The starting design is a nanobody modelled against a TIGR01244 family phosphatase from Rhizobium. Its CDR2 runs alongside a target strand and the preceding loop, its CDR3 lies on a helix, and its CDR1 bridges the two.

Target sequence: MHRILPPKEPQMSIRSIDPSFHVTSQIKPSQLREIAELGFKTVICMRPDKEGFLQPSFEEVEEAARGAGLEAHYLPVIPGSISFDQARQLKELLANQSGPILAYCASGMRCVAAYDLAKRA

Starting nanobody: DVQLVESGGGLVQPGGSLRLSCAYSGSISRLFSMDWYRQAPGKERELVAGIDFMVVLGADSTNYADSVKGRFTISRDSAKNTVYLQMNSLKPEDTAVYYCNAEAVAGYKDGSYWGQGTQVTVSS

A model of the two together, with the target as the first chain:
């Protein structure tokens, strides 16, 4: 018996680092409503603008986040190059948020590195 | 420093099985993914199988190239710091050098790491 064709689009792959901090790969502005419905309150972009082909700008993501009732913050990190100053900025964002954070870059891995350093800062 | 060492390659007859191992070591604080790639003579290196860690929502944590689905299985033994590729029902077209790749955080930096490869030859 054939399964009914899938009625749903594939979900984003979200990785949990702790209950308040999650990471994912590059997001599109069209996904911000789904992100809000999942219960996130803040999105942090850690990918510098113009890093990848057809990459949405932070401004485009920020506008869509505002439309979905989400905060958006820009904290760009060059791959492999997280600094203590950037980690301190992330630590301050973590301390000041009222709900769970979804951070992204190309794959999410920079976000994890930044989070780990922020916990030590 | 992160090091990956593949083992388990060799010569096997069509229809046979091999189990590849990728042992990883070094100061890894976060293991993001482990993937197996292969490269046959005259061909581009291609993804064979992968496992993503820490995934709680979204796509399956394992993935396979269409050409190996149902025959190959990727798995992890975290106690041994090793990822395996069980290869069953081997075909001559599976002949290649197999490489493991890790995406990991080490020394508070994100990085991509490769092993030196292990030869698999499927031949009568």
């Amino acid at each position: 018996m054939h399964r009914i064709l899938p009625p749903k689009e594939p979900q984003m792959s979200i990785r949990s680092i702790d209950p308040s901090f999650h990471v994912t790969s590059q997001i599109k502005p069209s996904q911000l409503r789904e992100i809000a419905e999942l219960g996130f309150k803040t999105v942090i972009c850690m990918r510098p603008d113009k890093e990848g082909f057809l990459q949405p700008s932070f401004e485009e993501v920020e506008e869509a986040a505002r439309g979905a009732g989400l905060e958006a913050h820009y904290l760009p990190v060059i791959p492999g190059s997280i600094s203590f100053d950037q980690a301190r900025q992330l630590k301050e964002l973590l301390a000041n948020q009222s709900g769970p954070i979804l951070a992204y870059c190309a794959s999410g891995m920079r976000c994890v590195a930044a989070y780990d350093l922020a916990k030590r800062a | 420093d992160v090091q990956l060492v593949e083992s388990g390659g060799g010569l096997v007859q069509p229809g046979g099985s091999l189990r590849l191992s990728c042992a990883y070591s070094g100061s890894i604080s976060r293991l993001f993914s482990m993937d197996w790639y292969r490269q046959a003579p005259g061909k581009e290196r291609e993804l064979v199988a992968g496992i993503d860690f820490m995934v709680v929502l979204g796509a399956d944590s394992t993935n396979y190239a269409d050409s190996v689905k149902g025959r190959f299985t990727i798995s992890r033994d975290s106690a041994k710091n090793t990822v395996y590729l069980q290869m069953n029902s081997l075909k001559p077209e599976d002949t290649a050098v197999y490489y493991c790749n890790a995406e990991a955080v080490a020394g508070y930096k994100d990085g991509s790491y490769w092993g030196q490869g292990t030869q698999v030859t499927v031949s009568s």

All structures and binding effects here come from computer modelling, not experiment. Numbering is sequential along each chain, without an antibody scheme. Mutations are always in the nanobody, and each variant is compared with the parent sequence, the best design so far.

Q: Y108 in CDR3 rests on the target helix at D116, L117 and R120, and hydrogen-bonds to R120. What does Y108G do?

A: It underperforms badly in silico, and no reliable pose emerges. Removing the ring probably takes away an anchor on the helix.

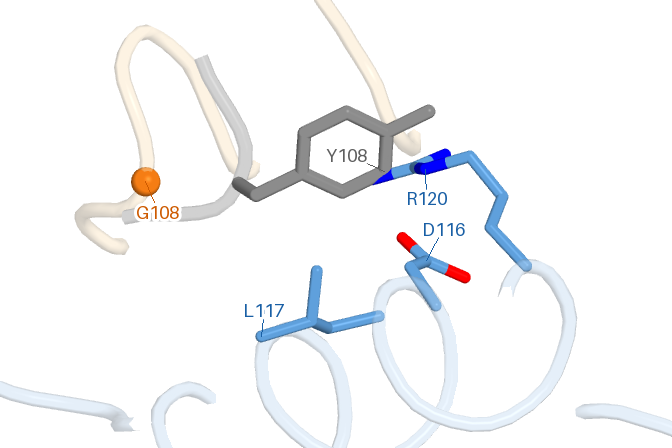
Y108G beside target D116, L117 and R120, with the old side chain gray, the new residue orange and the target's residues blue. These views use one predicted model apiece and draw its polar contacts as dashes; a bond that most other predictions lack is treated as absent in the text.

Q: In CDR1, R30 touches target V112 and forms a salt bridge with D116. In CDR2, M54 and L57 pair backbones with target S16 and I14 respectively, and L57 also touches L38. In CDR3, D110 meets target P79, G80, M109 and R110. How do R30Y, M54G, L57I and D110E fare together?

A: The variant outperforms in silico and becomes the parent sequence. Y30 lies against target I17 and V112, while binder S29 now hydrogen-bonds to target D116. G54 and I57 keep the backbone pairing, and E110 loses target R110. An aromatic may suit the nonpolar patch by position 30, though no mutation is isolated.

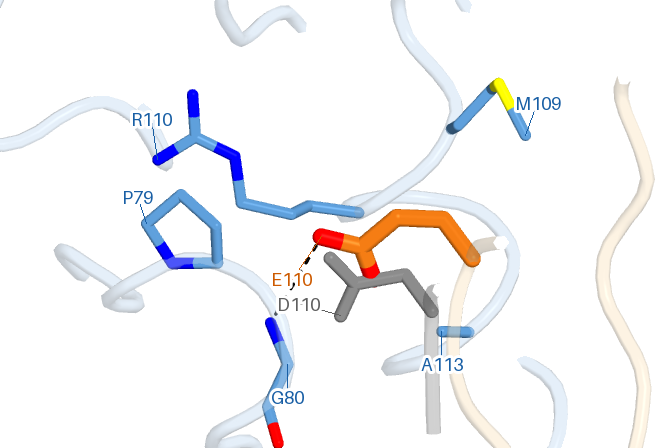
D110E beside target P79, G80, M109 and R110.

Q: G58 in CDR2 grazes target M12 and S13, A104 in CDR3 grazes target M109, and Y108 sits on the helix. What follows from G58Y, A104F and Y108F?

A: The combination greatly underperforms in silico. Y58 reaches target Q11, E34 and L38, F104 gains nothing, and F108 stays packed but cannot hydrogen-bond to R120. The missing hydroxyl or the added bulk could be responsible.

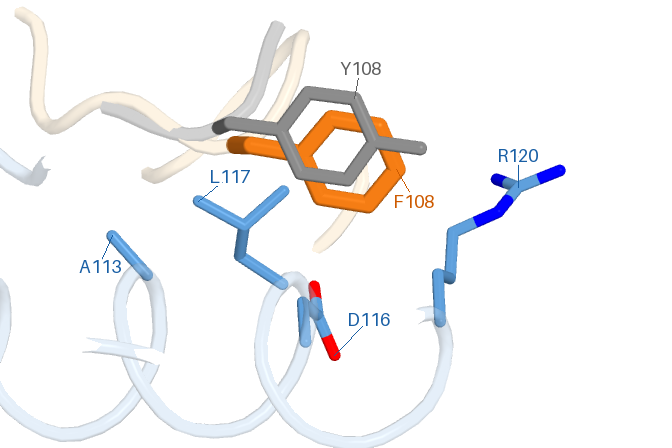
Y108F beside target A113, D116, L117 and R120.

Q: G54 and I57 pair with the target backbone, and Y108 covers target D116, L117 and R120. What about G54N, I57L and Y108G?

A: This variant underperforms by a wide margin in silico. N54 and L57 lose the pairing, and G108 only brushes target A113. Y108G, already damaging alone, is a likely contributor.

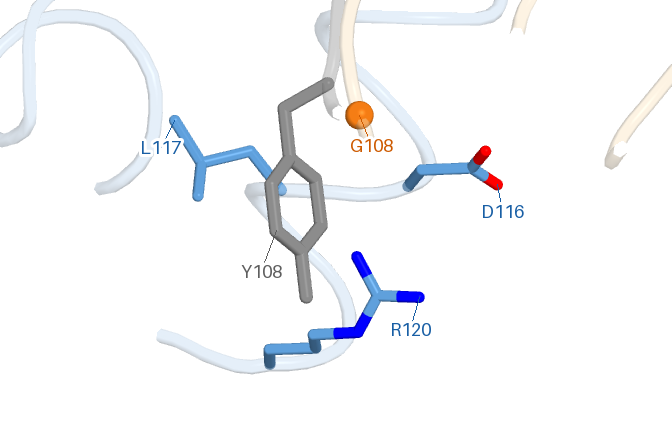
Y108G beside target D116, L117 and R120.

Q: F32 in CDR1 nestles among target R15, G108, M109 and V112, its backbone bonding to R15. Y30 touches target I17 and V112, and G54 pairs with S16. How do Y30V, F32P and G54K perform?

A: They underperform severely in silico, leaving the pose uncertain. Proline may distort CDR1 as well as removing a ring, but its share is unknown.

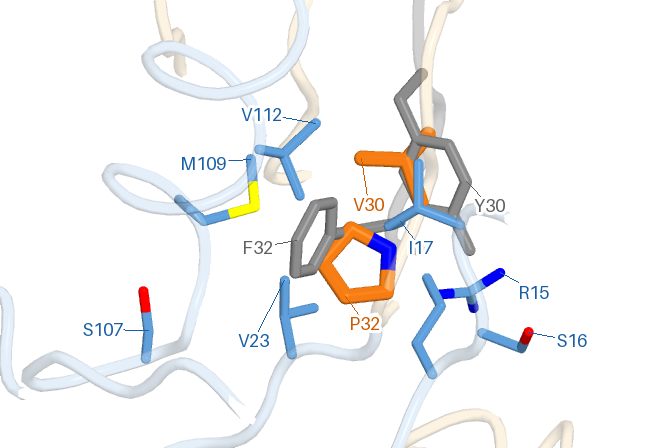
F32P and Y30V near target R15, I17, M109 and V112.

Q: F32 sits between target R15 and the helix, the backbone of F53 in CDR2 bonds to R15, and G58 skims target M12 and S13. What comes of F32W, F53I and G58K?

A: The variant underperforms in silico. W32 adds target V23 and S107, I53 keeps the backbone bond, and K58 touches target S13. These contacts do not explain the decline.

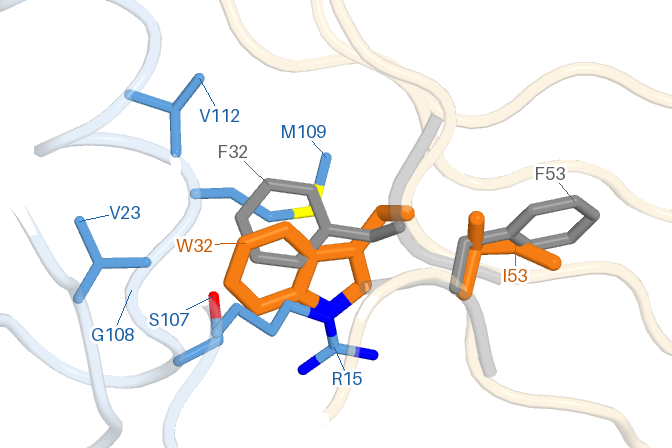
F32W and F53I near target R15, V23, S107 and M109.

Q: F32, A104 and V105 all border target M109, V105 also covers V112 and A113, and Y108 lies farther along that helix. What happens with F32H, A104L, V105G and Y108L?

A: In silico the variant underperforms heavily and cannot be placed with confidence. Shrinking several side chains that cover the helix plausibly removes too much nonpolar surface.

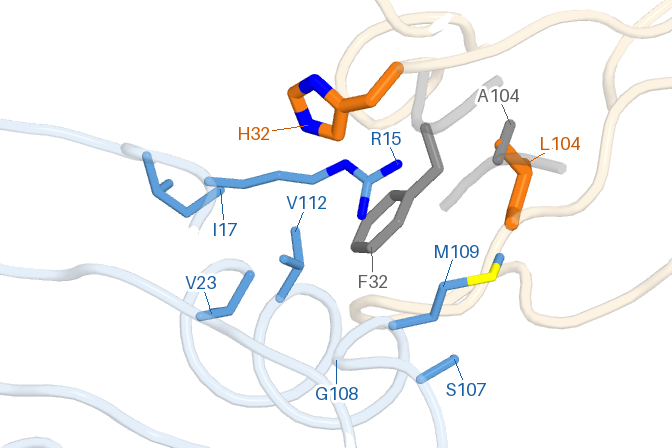
F32H and A104L, laid onto the earlier design's pose, near target R15, M109 and V112.

Q: I57 pairs backbones with target I14 and leans on I14 and L38. What does I57R change?

A: It performs about level with the parent sequence in silico and is not kept. R57 has no stable contact, binder D52 loses its salt bridge to target R15, and G54 and V56 lose their backbone pairing. The contacts leave the tie unexplained, though CDR1 and CDR3 may compensate.

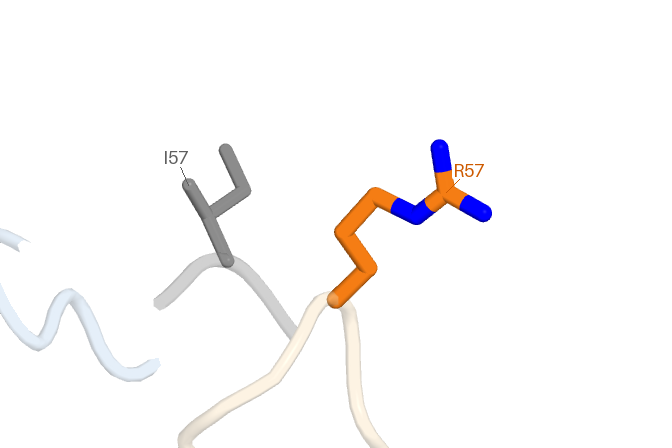
I57R, with the old binder laid onto the new pose and no target residue close enough to draw.

Q: Y30 touches target I17 and V112, while V56 and I57 both pair with the backbone of target I14. How do Y30G, V56K and I57P fare?

A: They underperform sharply in silico, with no dependable pose. Losing the ring, adding a charge and removing a backbone NH could each contribute.

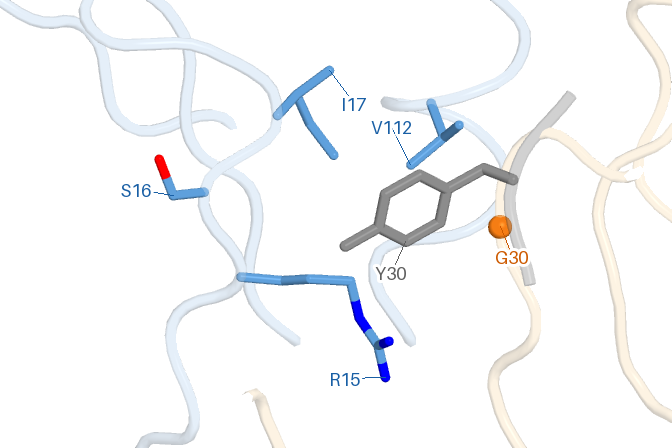
Y30G beside target R15, S16, I17 and V112.

Q: Y30 lies against target I17 and V112. What is the effect of Y30F alone?

A: It outperforms in silico and is carried forward. F30 keeps target I17 and contacts R15 in place of V112. Only the hydroxyl is removed, suggesting that this largely nonpolar site prefers a plain ring.

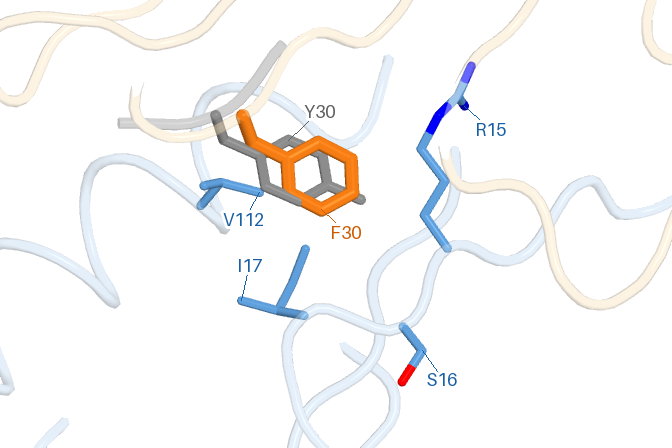
Y30F beside target R15, S16, I17 and V112.

Q: F53 bonds to target R15 through its backbone. What does F53L do?

A: Performance is essentially unchanged in silico, so the parent sequence stays. L53 makes the same bond, which apparently needs no ring.

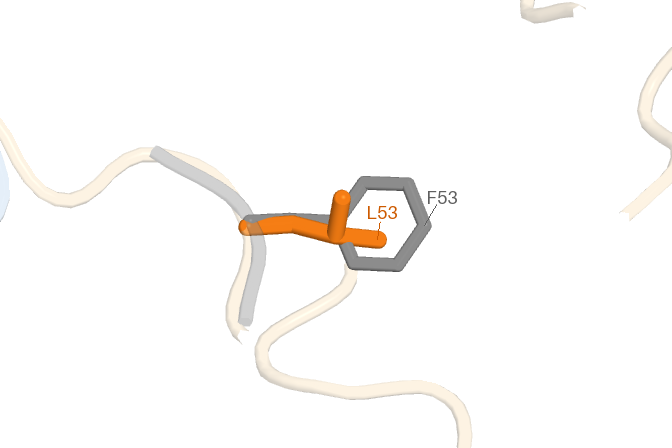
F53L, with no target residue near enough to draw.

Q: F32 fits between strand and helix, D52 forms salt bridges with target R3 and R15, V55 touches target S13 and R15, and V56 meets target I14 and S16. What about F32M, D52L, V55T and V56T?

A: The variant strongly underperforms in silico. M32 retains only target M109, L52 loses the salt bridges, T55 still touches R15, and T56 and I57 lose their backbone pairing. Since similar CDR2 losses are tolerated with I57R, losing the ring at 32 as well may be what matters.

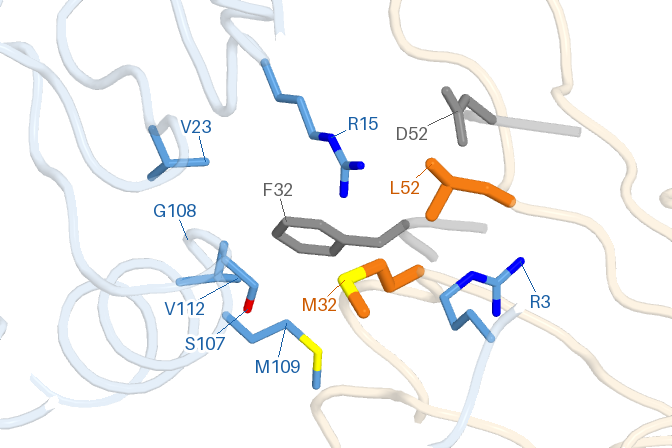
F32M and D52L near target R3, R15, V23 and M109.

Q: A59 in CDR2 skims target Q11 to S13, and N101 in CDR3 has no stable contact. Y108 rests on the helix, and E110 meets target P79, G80 and M109. How do A59V, N101F, Y108P and E110Q perform?

A: They underperform markedly in silico, and the pose is unresolved. This fits the other replacements of Y108, although the accompanying mutations may also hurt.

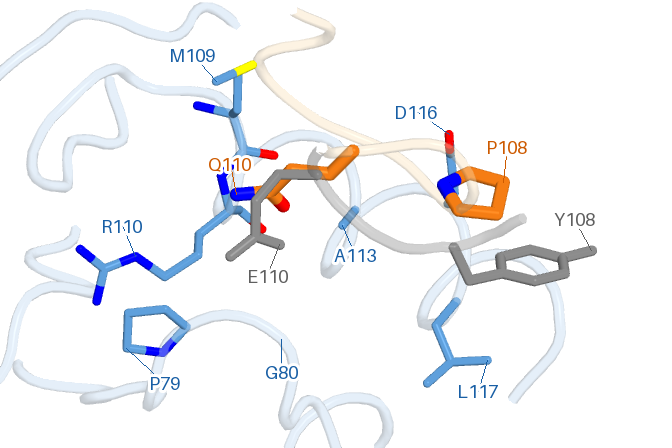
E110Q and Y108P, laid onto the earlier design's pose, near target P79, M109, D116 and L117.

Q: S29 in CDR1 hydrogen-bonds to target D116, F32 sits among target R15, V23, G108, M109 and V112, and F53 bonds to R15. What follows from S29F, F32W and F53Y?

A: The variant outperforms in silico and becomes the parent sequence. F29 spreads across target I17, V112, Y115, D116 and K119, W32 adds S107, and Y53 keeps its backbone bond. Binder E110 loses its bond to target G80. The broad packing of F29 is a plausible cause, since F32W also appears in an underperforming variant, but neither is tested alone.

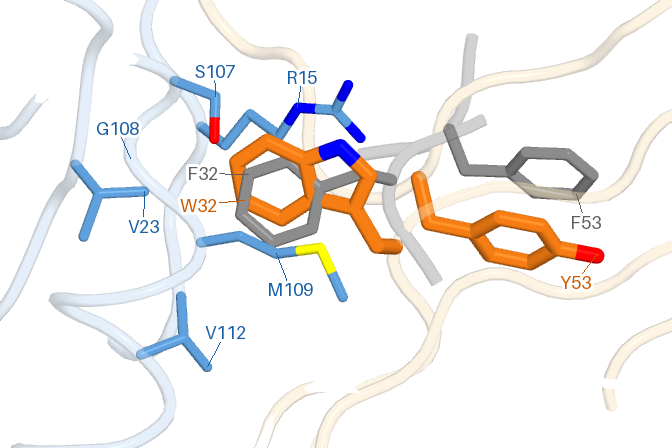
F32W and F53Y near target R15, V23, S107 and M109.

Q: F29 spans target I17 and the helix, D52 and Y53 hold target R15, and G54 pairs with target S16. What do F29I, D52Y, Y53F and G54I do?

A: Together they underperform drastically in silico, giving no trustworthy pose. Y53F restores a previously tolerated residue, so reduced packing at 29, lost charge at 52 or branching at 54 are likelier causes.

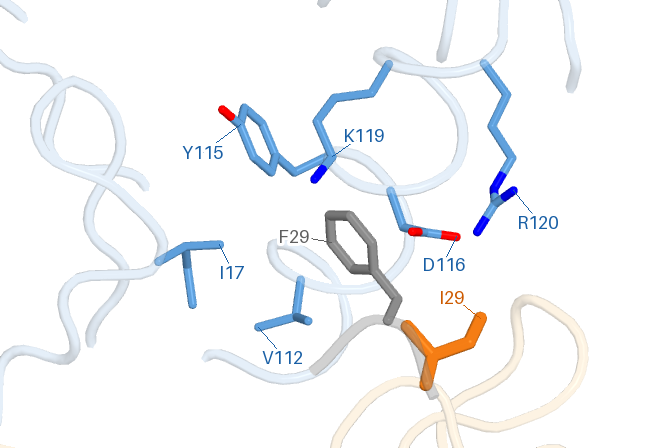
F29I beside target I17, V112, Y115, D116 and K119.

The best design carries S29F, R30F, F32W, F53Y, M54G, L57I and D110E. It far outperforms the start in silico, with a confidently predicted interface.

Final nanobody: DVQLVESGGGLVQPGGSLRLSCAYSGSIFFLWSMDWYRQAPGKERELVAGIDYGVVIGADSTNYADSVKGRFTISRDSAKNTVYLQMNSLKPEDTAVYYCNAEAVAGYKEGSYWGQGTQVTVSS

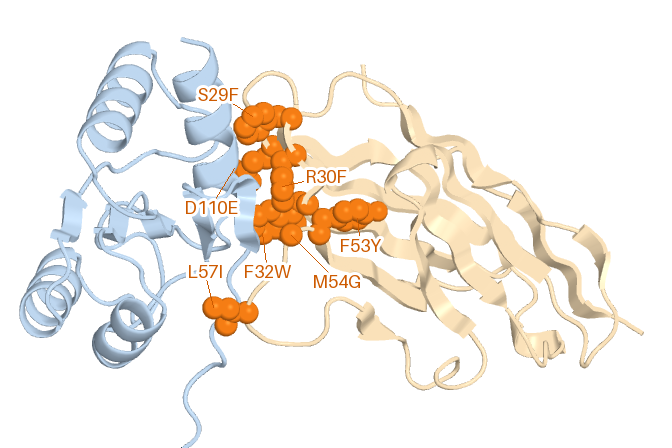
The final complex, with the target pale blue, the binder pale orange and side chains that differ from the start as orange spheres.

The predictions favor an aromatic CDR1: phenylalanines at 29 and 30 over target I17 and V112, and tryptophan or phenylalanine at 32 between target R15 and M109. In CDR3 they favor tyrosine at 108 against target D116, L117 and R120, with nonpolar V105 nearby on the helix. Single mutations support the choices at 30 and 108, while the rest are inferred from combinations.

In the best model, CDR2 pairs its backbone with target I14 and S16 and offers acidic D52 to target R15, although positions 53 and 57 tolerate some change. The predictions argue against replacing Y108 or stripping the rings from CDR1, and every combination that puts proline in a contact loop fares poorly.